The target was a DUF2624 family protein from Oceanobacillus.

Target sequence: MSVILKEIIKNKMKQLRKEELLYYSNQYGITLTETEAKHILKYIHENDFDIFSLQEIDKLHKKIAEITNHATANKAKNLFLQIITAYGLENYFQ

Starting nanobody (VHH), numbered sequentially: QVQLVESGGGLVQPGGSLRLSCAASGFTFGPLETNWYRQVPGQGLEWVTSIASLDTTRYADSVKGRFTVSRDNPKSTVSLQMNSLKPEDTGVYYCMAYFLILPELEHWGQGTQVTVSS

Structure prediction before any mutation:
């Protein structure tokens, strides 16, 4: 079951569009401009990003802070951690 | 993993009130999209109400004006206040939650019985 969850999350990240990112972020109280969302997605999609790599997640956090601000980046990180805990995915990180 | 636990069900007379609670067991009940469903005797599962992560609420027509859903994020609970109860509200009430970005990954509670009878 956990392998299926990992693949669902990976596929969601691969297929995430700008309009979806804006919609989901707004629903979670995270405000992004269209330009910010575009830049975040470009980063995520460029290098076959591995959301289960601790190193790549740390880089993503820093990149979001550069594109937006530290408060926004922290909100995104906190949401991500809540999702990981809720689905028991801590063991998949390297 | 999230485990949802419903409570607050019971026997009540028509016109009475009950308050149901749904709690995330074992950790903070985060910004989940939360729904109440009910299984009415002799019928299928019926959606009752939802509360989104930004506190937007929606209600089935059959319960509008009588039921109120609310969330207490510090306690990781969602509550359903049921007023002006009718015999047709009798059923097992289930809490279901998911993160909006992962709607395929639903979490269900085990249910709590509500009986409205004279």
């Amino acid at each position: 079951m956990s392998v299926i969850l990992k693949e669902i999350i990976k596929n969601k990240m691969k297929q995430l569009r700008k309009e979806e990112l804006l919609y989901y972020s707004n629903q979670y109280g995270i405000t992004l401009t269209e330009t910010e969302a575009k830049h975040i997605l470009k980063y995520i999609h460029e290098n076959d990003f591995d959301i289960f790599s601790l190193q790549e997640i740390d880089k993503l956090h820093k990149k979001i802070a550069e594109i937006t601000n530290h408060a926004t980046a922290n909100k995104a990180k906190n949401l991500f951690l809540q999702i990981i805990t809720a689905y028991g995915l801590e063991n998949y990180f390297q | 993993q999230v485990q949802l636990v419903e409570s607050g069900g019971g026997l009540v007379q028509p016109g009475g009130s009950l308050r149901l609670s749904c709690a995330a067991s074992g950790f903070t009940f985060g910004p989940l999209e939360t729904n109440w469903y009910r299984q009415v005797p002799g019928q299928g599962l019926e959606w009752v109400t939802s509360i989104a992560s930004l506190d937007t609420t929606r209600y089935a027509d059959s319960v509008k004006g009588r039921f109120t859903v609310s969330r207490d994020n510090p306690k990781s609970t969602v509550s359903l206040q049921m007023n002006s109860l009718k015999p047709e509200d009798t059923g097992v009430y289930y809490c279901m939650a998911y993160f909006l970005i992962l709607p395929e990954l639903e979490h269900w509670g085990q249910g709590t019985q509500v009986t409205v009878s004279s």

All structures and outcomes described here were predicted by computation, and none was measured in an experiment.

## Step 1

Had the binder taken on P31->L in CDR1 and F99->Y in CDR3, the predicted result would have been a loss of binding. Neither the starting nanobody nor this variant could be placed reliably on the target, so no contacts explained the loss. Both mutations were dropped.

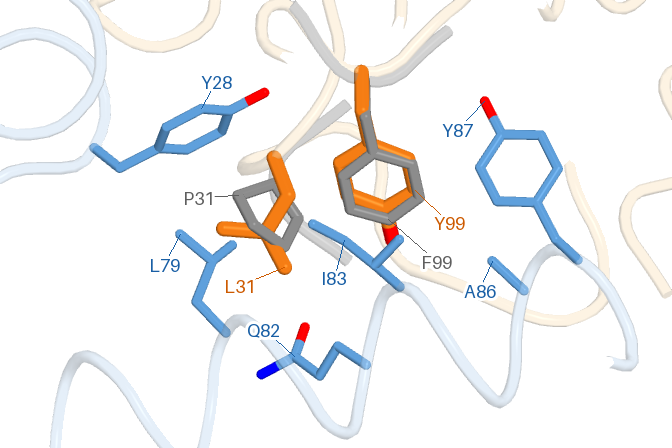
P31->L and F99->Y near target Y28, I83 and Y87, with old side chains in gray, new ones in orange and target residues in blue. Only one of the repeated predictions is pictured each time, with dashes for its possible hydrogen bonds; the discussion ignores those that don't recur across predictions.

## Step 2

With L102->S in CDR3, computed binding came out weaker than for the parent sequence. Serine removed hydrophobic bulk from the loop, but without a dependable pose its role at the interface stayed unknown. L102 was retained.

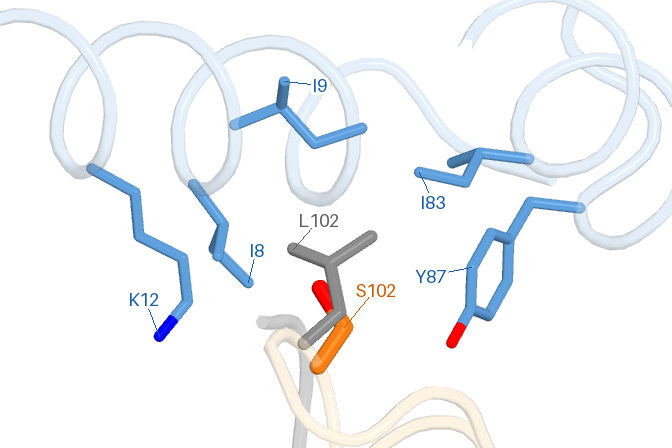
L102->S with target I8, I9, K12, I83 and Y87.

## Step 3

With F99->L and E104->P in CDR3, the binder was expected to bind less tightly. The loop gave up an aromatic ring and a negative charge together, and its placement remained too uncertain to blame either. The parent sequence stood.

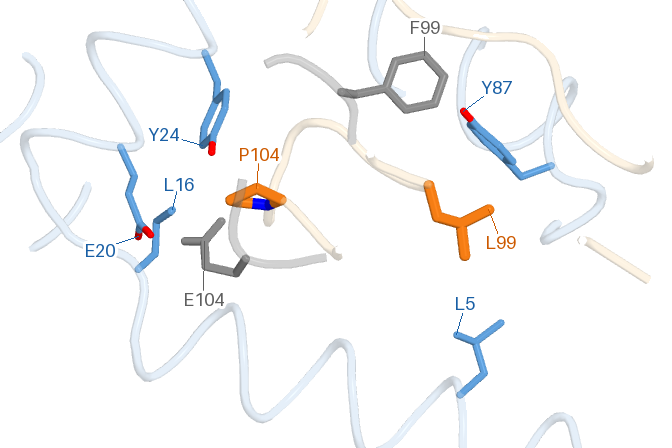
F99->L and E104->P near target L5, Y24 and Y87, with the old binder laid onto the new pose.

## Step 4

Adopting S53->H and L54->G in CDR2, along with L100->G in CDR3, would have left predicted binding about unchanged. Removing both leucines in this combination carried no evident cost, though there was still no settled pose to interpret. None of the mutations was kept.

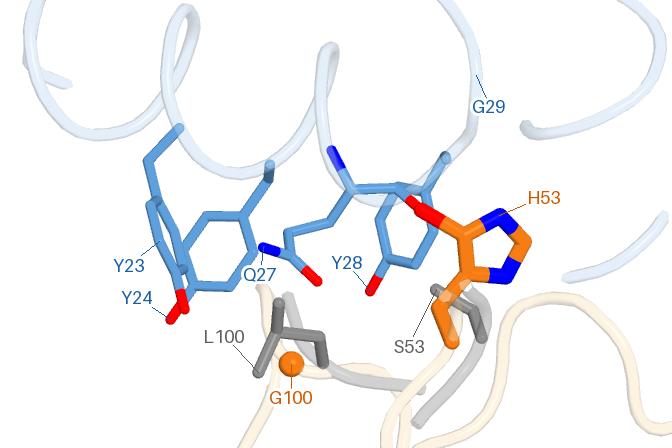
L100->G and S53->H with target Y23, Y24, Q27 and Y28.

## Step 5

With G30->S in CDR1 and I101->P in CDR3, modelled binding came out far stronger than for the parent sequence. A credible pose appeared, in which binder S30 hydrogen-bonded to target Q82 and binder P101 rested against target Y24.

Replacing glycine and introducing proline both restrict the backbone, so the loops may have been held closer to a shape that fitted. Proline rings also sit well on aromatic faces. Neither mutation could be credited alone, and both entered the parent sequence.

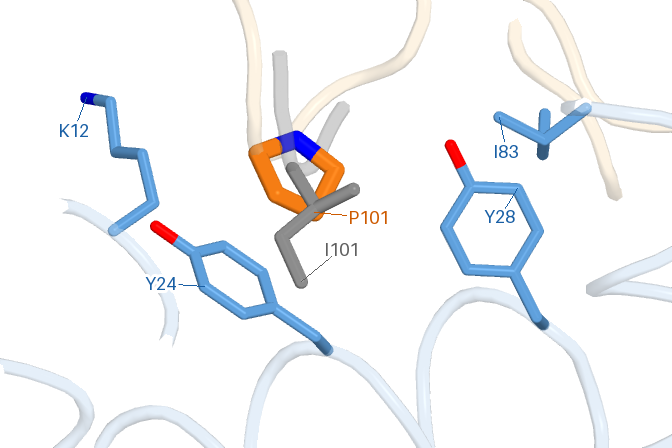
I101->P with target K12, Y24, Y28 and I83.

## Step 6

With S53->F in CDR2 and L100->P in CDR3, the binder was expected to bind more tightly. Binder position 53 lost its hydrogen bond to the backbone of target Q27 but stayed against target Y28, now with an aromatic ring. Binder L100 had lain against target Y23, Y24, Q27 and Y28, with a backbone hydrogen bond to Y28, whereas P100 only grazed Y24 and Y28. The salt bridge from binder E104 to target K12 also disappeared.

These mostly reduced contacts did not explain the gain, although aromatic packing or a stiffer CDR3 might have compensated. Both mutations were carried forward.

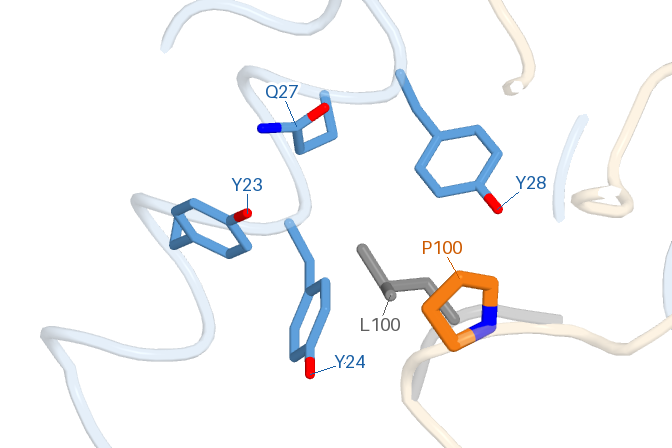
L100->P with target Y23, Y24, Q27 and Y28.

## Step 7

Had the binder acquired S30->R in CDR1 and P100->M in CDR3, predicted binding would have fallen. Binder R30 lacked the serine's hydrogen bond to target Q82 and merely brushed target Y28. Binder M100 reached target I83 and made a backbone hydrogen bond to target Y87.

The pose shifted, bringing binder F29 onto target Y28, L79 and Q82, while binder P31 lost its backbone hydrogen bond to Y28 and its packing with Q82 and I83. Displacing P31 may have cost more than the new contacts returned. The pair was discarded.

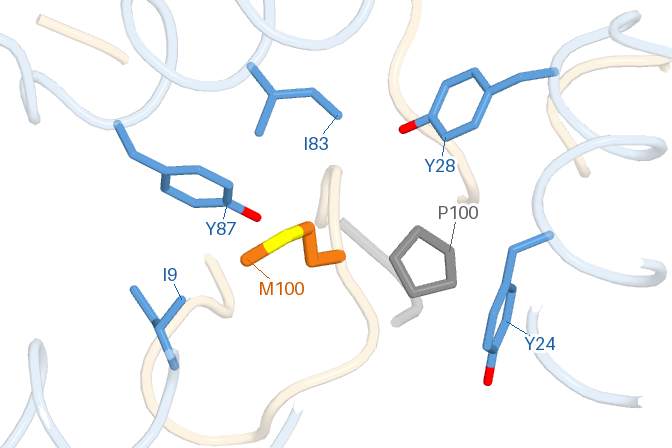
P100->M with target Y24, Y28, I83 and Y87.

## Step 8

With P101->G in CDR3, computed binding came out far weaker than for the parent sequence. Proline had sat against target Y24, while glycine made only glancing contact with target K12 and Y24. This single mutation showed that P101 mattered, probably through its ring surface, its backbone restraint or both. P101 stayed.

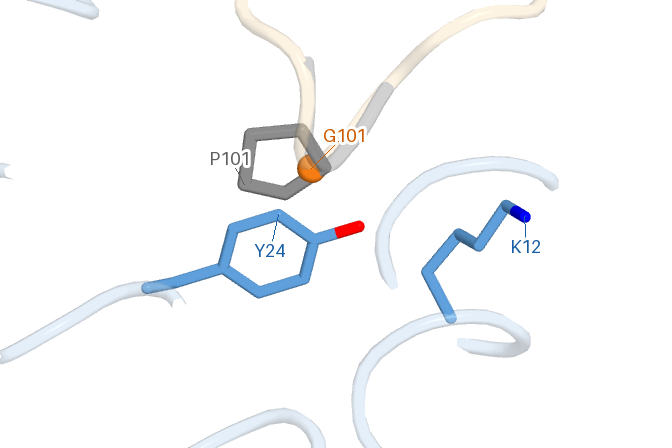
P101->G with target K12 and Y24.

## Step 9

With F29->I in CDR1, the binder was expected to bind more tightly. Neither side chain held a consistent contact with the target, so the interface offered no direct explanation. The smaller, branched isoleucine may have helped the loop settle. I29 joined the parent sequence.

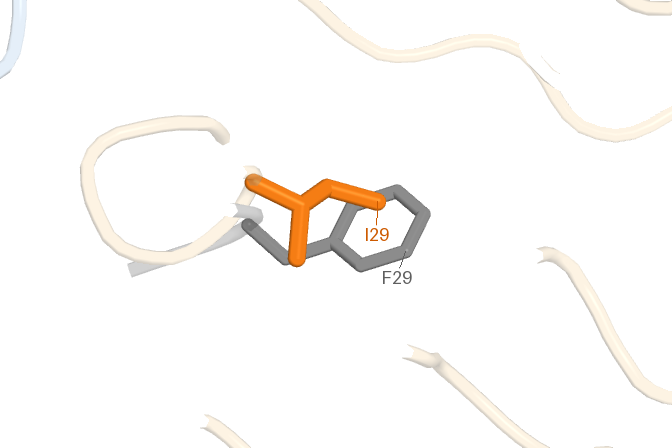
F29->I, with no target residue close enough to draw.

## Step 10

Taking on A52->S in CDR2 would have made little difference to predicted binding. Neither residue engaged the target steadily. Elsewhere, binder T28, F53 and F99 gained packing with target Q82, Q27 and L79, respectively. Binder S30 lost its hydrogen bond to target Q82, and binder L32 eased off target A86 and Y87. The exchanges may have cancelled out, and A52 was retained.

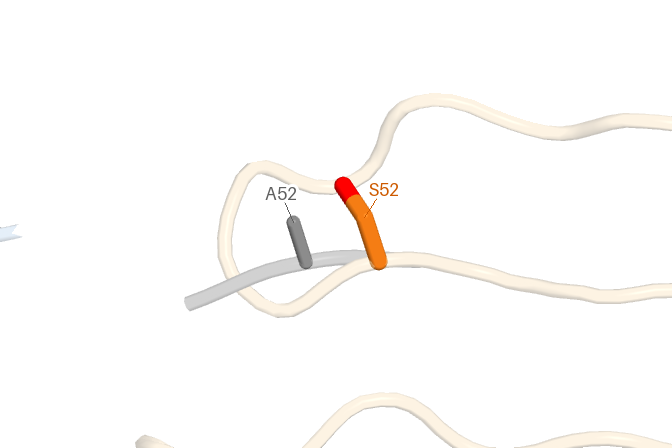
A52->S, with no target residue near enough to show.

## Step 11

With F53->H in CDR2 and P101->F in CDR3, modelled binding came out weaker than for the parent sequence. Binder H53 kept the contact with target Y28. Binder F101 covered target K12 and L16 as well as Y24, and binder L102 gained target Y87.

The wider contact did not explain the decline. Losing proline's restraint would have been consistent with step 8, but the more polar histidine could also have contributed. Neither mutation was kept.

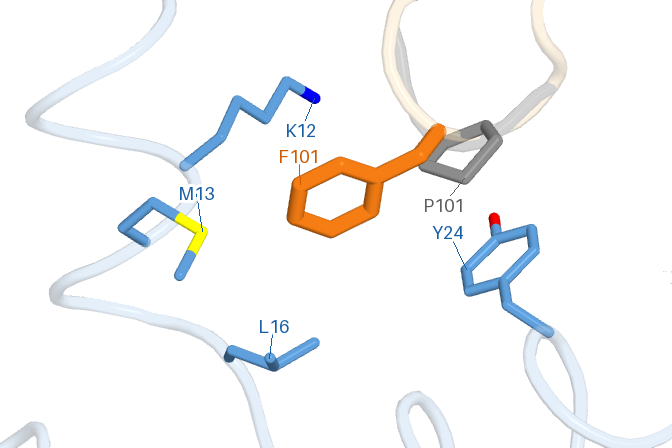
P101->F with target K12, M13, L16 and Y24.

## Step 12

With F27->W in CDR1, plus P100->Y and L105->V in CDR3, the binder was expected to bind far less tightly. In the parent sequence, binder F27 lay on target T85 and A86, and binder P100 skimmed target Y24 and Y28. Binder L105 nestled among target L5, I8 and Y87, with a backbone hydrogen bond to Y87.

The variant had no reliable pose. Larger rings may have crowded the interface, or valine may have been too short for the hydrophobic patch. All three mutations were dropped.

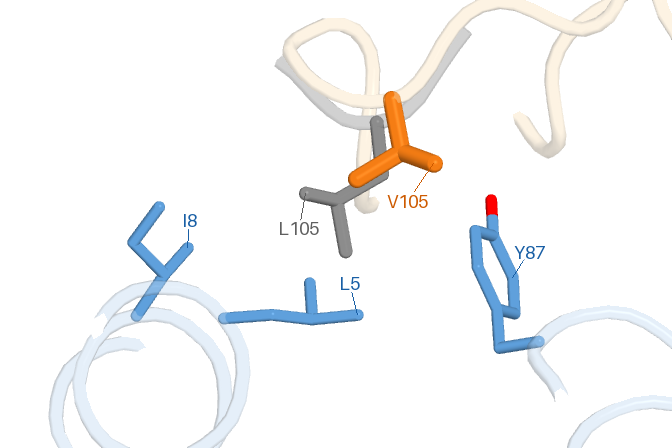
L105->V with target L5, I8 and Y87.

## Step 13

Had the binder taken on F53->Y and L54->R in CDR2, predicted binding would have stayed about the same. Tyrosine met target Y28 as phenylalanine had. Arginine preserved leucine's packing with target Q27 and added a hydrogen bond to the backbone of target N26, while binder L32 lost its packing with target Y87. The exchange brought no net benefit, and the parent sequence stood.

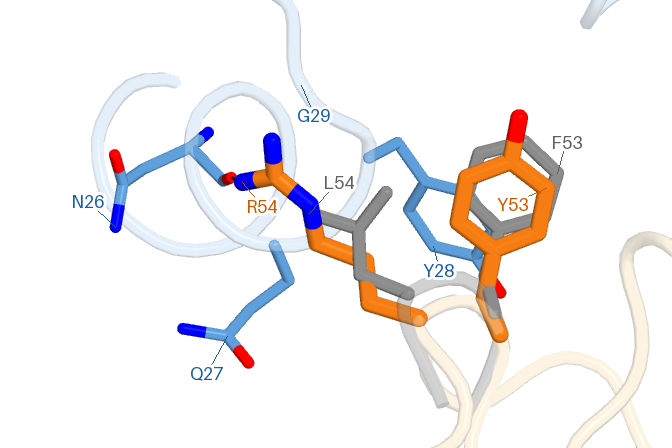
F53->Y and L54->R with target N26, Q27, Y28 and G29.

## Step 14

With L54->N in CDR2, plus E106->K and H107->L in CDR3, computed binding came out stronger than for the parent sequence. Binder position 54 loosened to a light touch on target Q27, and position 106 had no stable target contact before or after. Binder L107 stayed against target Y87 but lacked histidine's hydrogen bond to the backbone of target A86.

Binder F53, F99 and L105 gained packing with target Q27, L79 and I9, respectively. Binder S30 lost its hydrogen bond to target Q82, and binder L32 its packing with target A86 and Y87. Similar shifts had been neutral in step 10, so better hydrophobic seating around binder L105 and L107 was a plausible but unproven cause. All three mutations were carried forward.

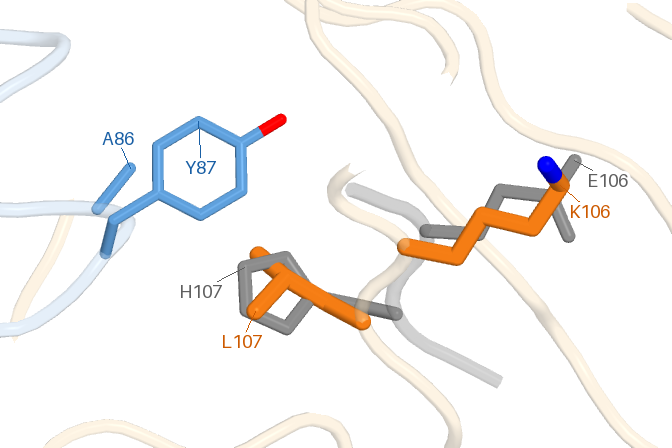
H107->L and E106->K with target A86 and Y87.

## Step 15

With D55->G in CDR2 and E104->G in CDR3, the binder was expected to bind about as tightly as before. Binder position 55 made no lasting target contact in either form, and position 104 lost only a faint touch on target I8. Both acidic side chains seemed peripheral, and the variant was set aside.

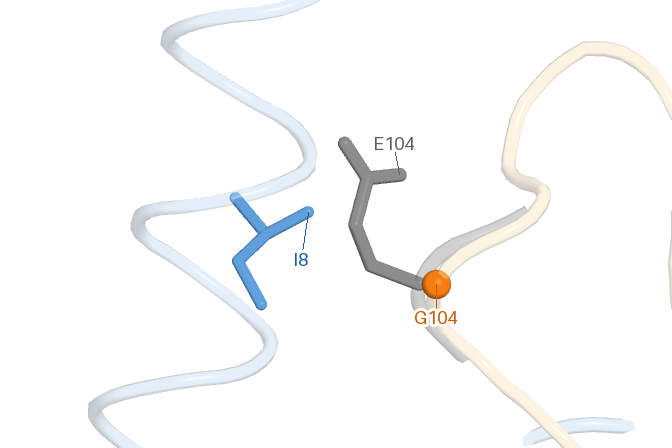
E104->G with target I8.

## Step 16

Introducing T28->R and L32->G into CDR1 would have caused a large loss of predicted binding. Binder position 28 grazed target Q82 either way, and position 32 traded light contact with target I83 and A86 for light contact with target Y28.

Binder V2, I29 and L105 gained packing with target A86, Q82 and L89, respectively, but binder F27, P31 and F99 lost it with target T85, I83 and L79. One or both original residues may have supported those interface side chains. The pair was rejected.

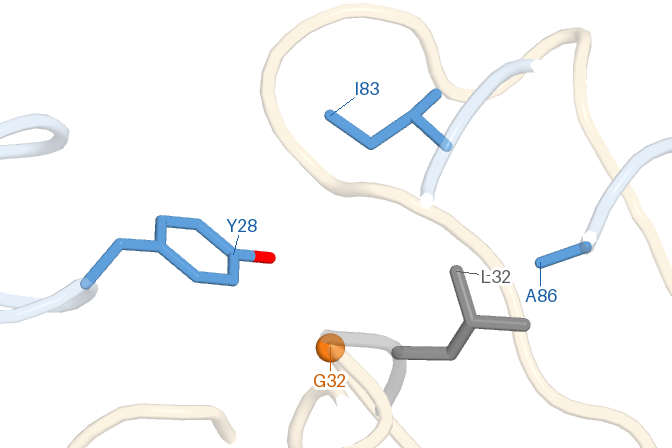
L32->G with target Y28, I83 and A86.

## Step 17

With P31->I in CDR1, plus P101->F and L107->H in CDR3, modelled binding came out far weaker than for the parent sequence. Binder I31 kept the backbone hydrogen bond to target Y28 and extended its packing from target I83 to Y28, L79 and Q82. Binder F101 again spanned target K12, L16 and Y24. Binder H107 stayed on target Y87 and regained its hydrogen bond to the backbone of target A86, which binder L32 also packed against.

The added contacts could not account for the loss. Removing two prolines may have loosened both loops. The parent sequence was unchanged.

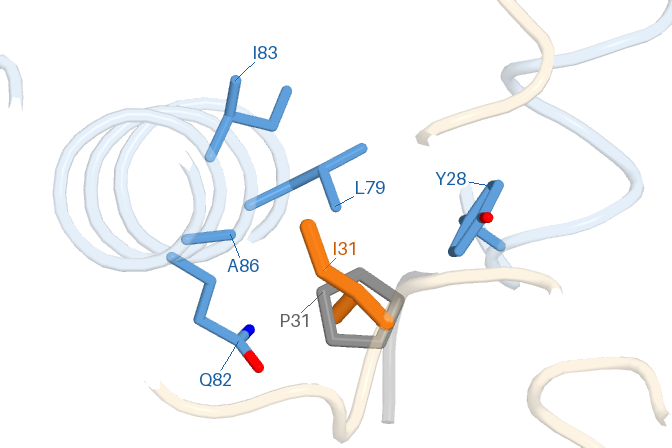
P31->I with target Y28, L79, Q82, I83 and A86.

## Step 18

With S30->H in CDR1 and F99->L in CDR3, the binder was expected to bind far less tightly. Binder position 30 only brushed target Q82 in either form. Binder L99 retained packing with target Y28, I83 and Y87 and the backbone hydrogen bond to Y87, but no longer reached target L79. Binder P31 also came off target I83, although binder L32 and E104 gained target Y87 and I8, respectively.

Leucine may have underfilled the space occupied by the phenyl ring, though its effect was not isolated. Both mutations were dropped.

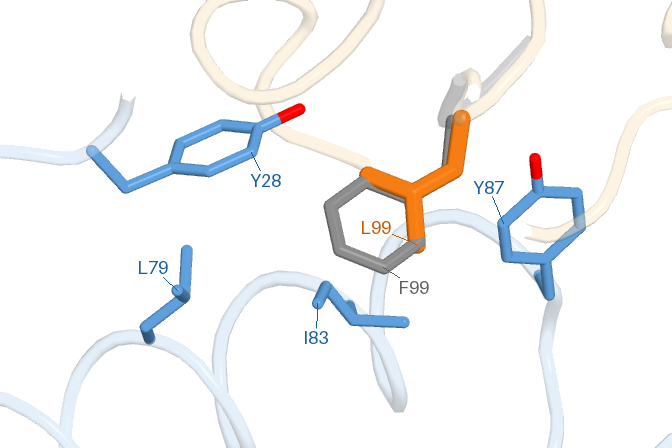
F99->L with target Y28, L79, I83 and Y87.

## Step 19

When the binder took on E33->D in CDR1 and D55->G in CDR2, the predicted result was improved binding. Neither position contacted the target consistently before or after, leaving the gain unexplained by contacts. D55->G had been part of a neutral pair in step 15, which hinted at E33->D or the combination, perhaps acting through loop shape. Both were kept.

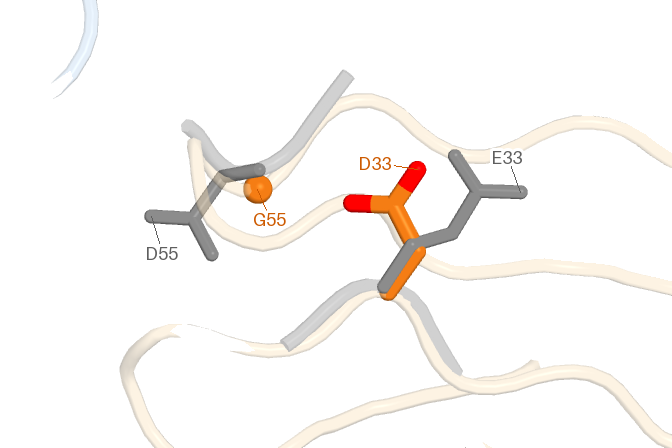
E33->D and D55->G, with no target residue close enough to draw.

## Final design

The best design came from step 19, with a confidently modelled interface and far stronger predicted binding than the start. It carried F29->I, G30->S, E33->D, S53->F, L54->N, D55->G, L100->P, I101->P, E106->K and H107->L.

Final sequence: QVQLVESGGGLVQPGGSLRLSCAASGFTISPLDTNWYRQVPGQGLEWVTSIAFNGTTRYADSVKGRFTVSRDNPKSTVSLQMNSLKPEDTGVYYCMAYFPPLPELKLWGQGTQVTVSS

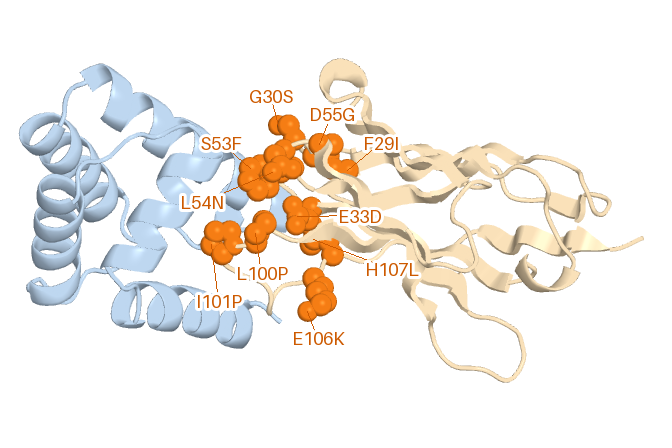
The whole final complex, with the target in pale blue, the binder in pale orange and side chains that differ from the start as orange spheres.

## What the predictions favored

The predictions favored a largely hydrophobic CDR3 laid across the target's helices. At its center, binder F99 set an aromatic ring among target Y28, L79, I83 and Y87, and binder L105 supplied an aliphatic side chain to target L5, I8, I9 and Y87. Both made backbone hydrogen bonds to target Y87. Binder L102 and L107 added nonpolar packing with target K12 and Y87, respectively.

Proline was favored at binder position 101, where it lay on target Y24 and made a backbone hydrogen bond to target K12. It also appeared to suit binder position 31, against target I83 with a backbone hydrogen bond to target Y28. Aromatic rings completed the interface, with binder F27 on target T85 and A86 and binder F53 on target Q27 and Y28.

The clearest thing to avoid was replacing binder P101. L102->S also lowered predicted binding, as did every combination that replaced binder P31, F99 or P100, or shortened L32 or L105, although those effects were not separated from their partner mutations. Extra bulk or side-chain hydrogen bonds gave no dependable benefit, and the predictions instead favored well-fitted nonpolar side chains on proline-containing loops.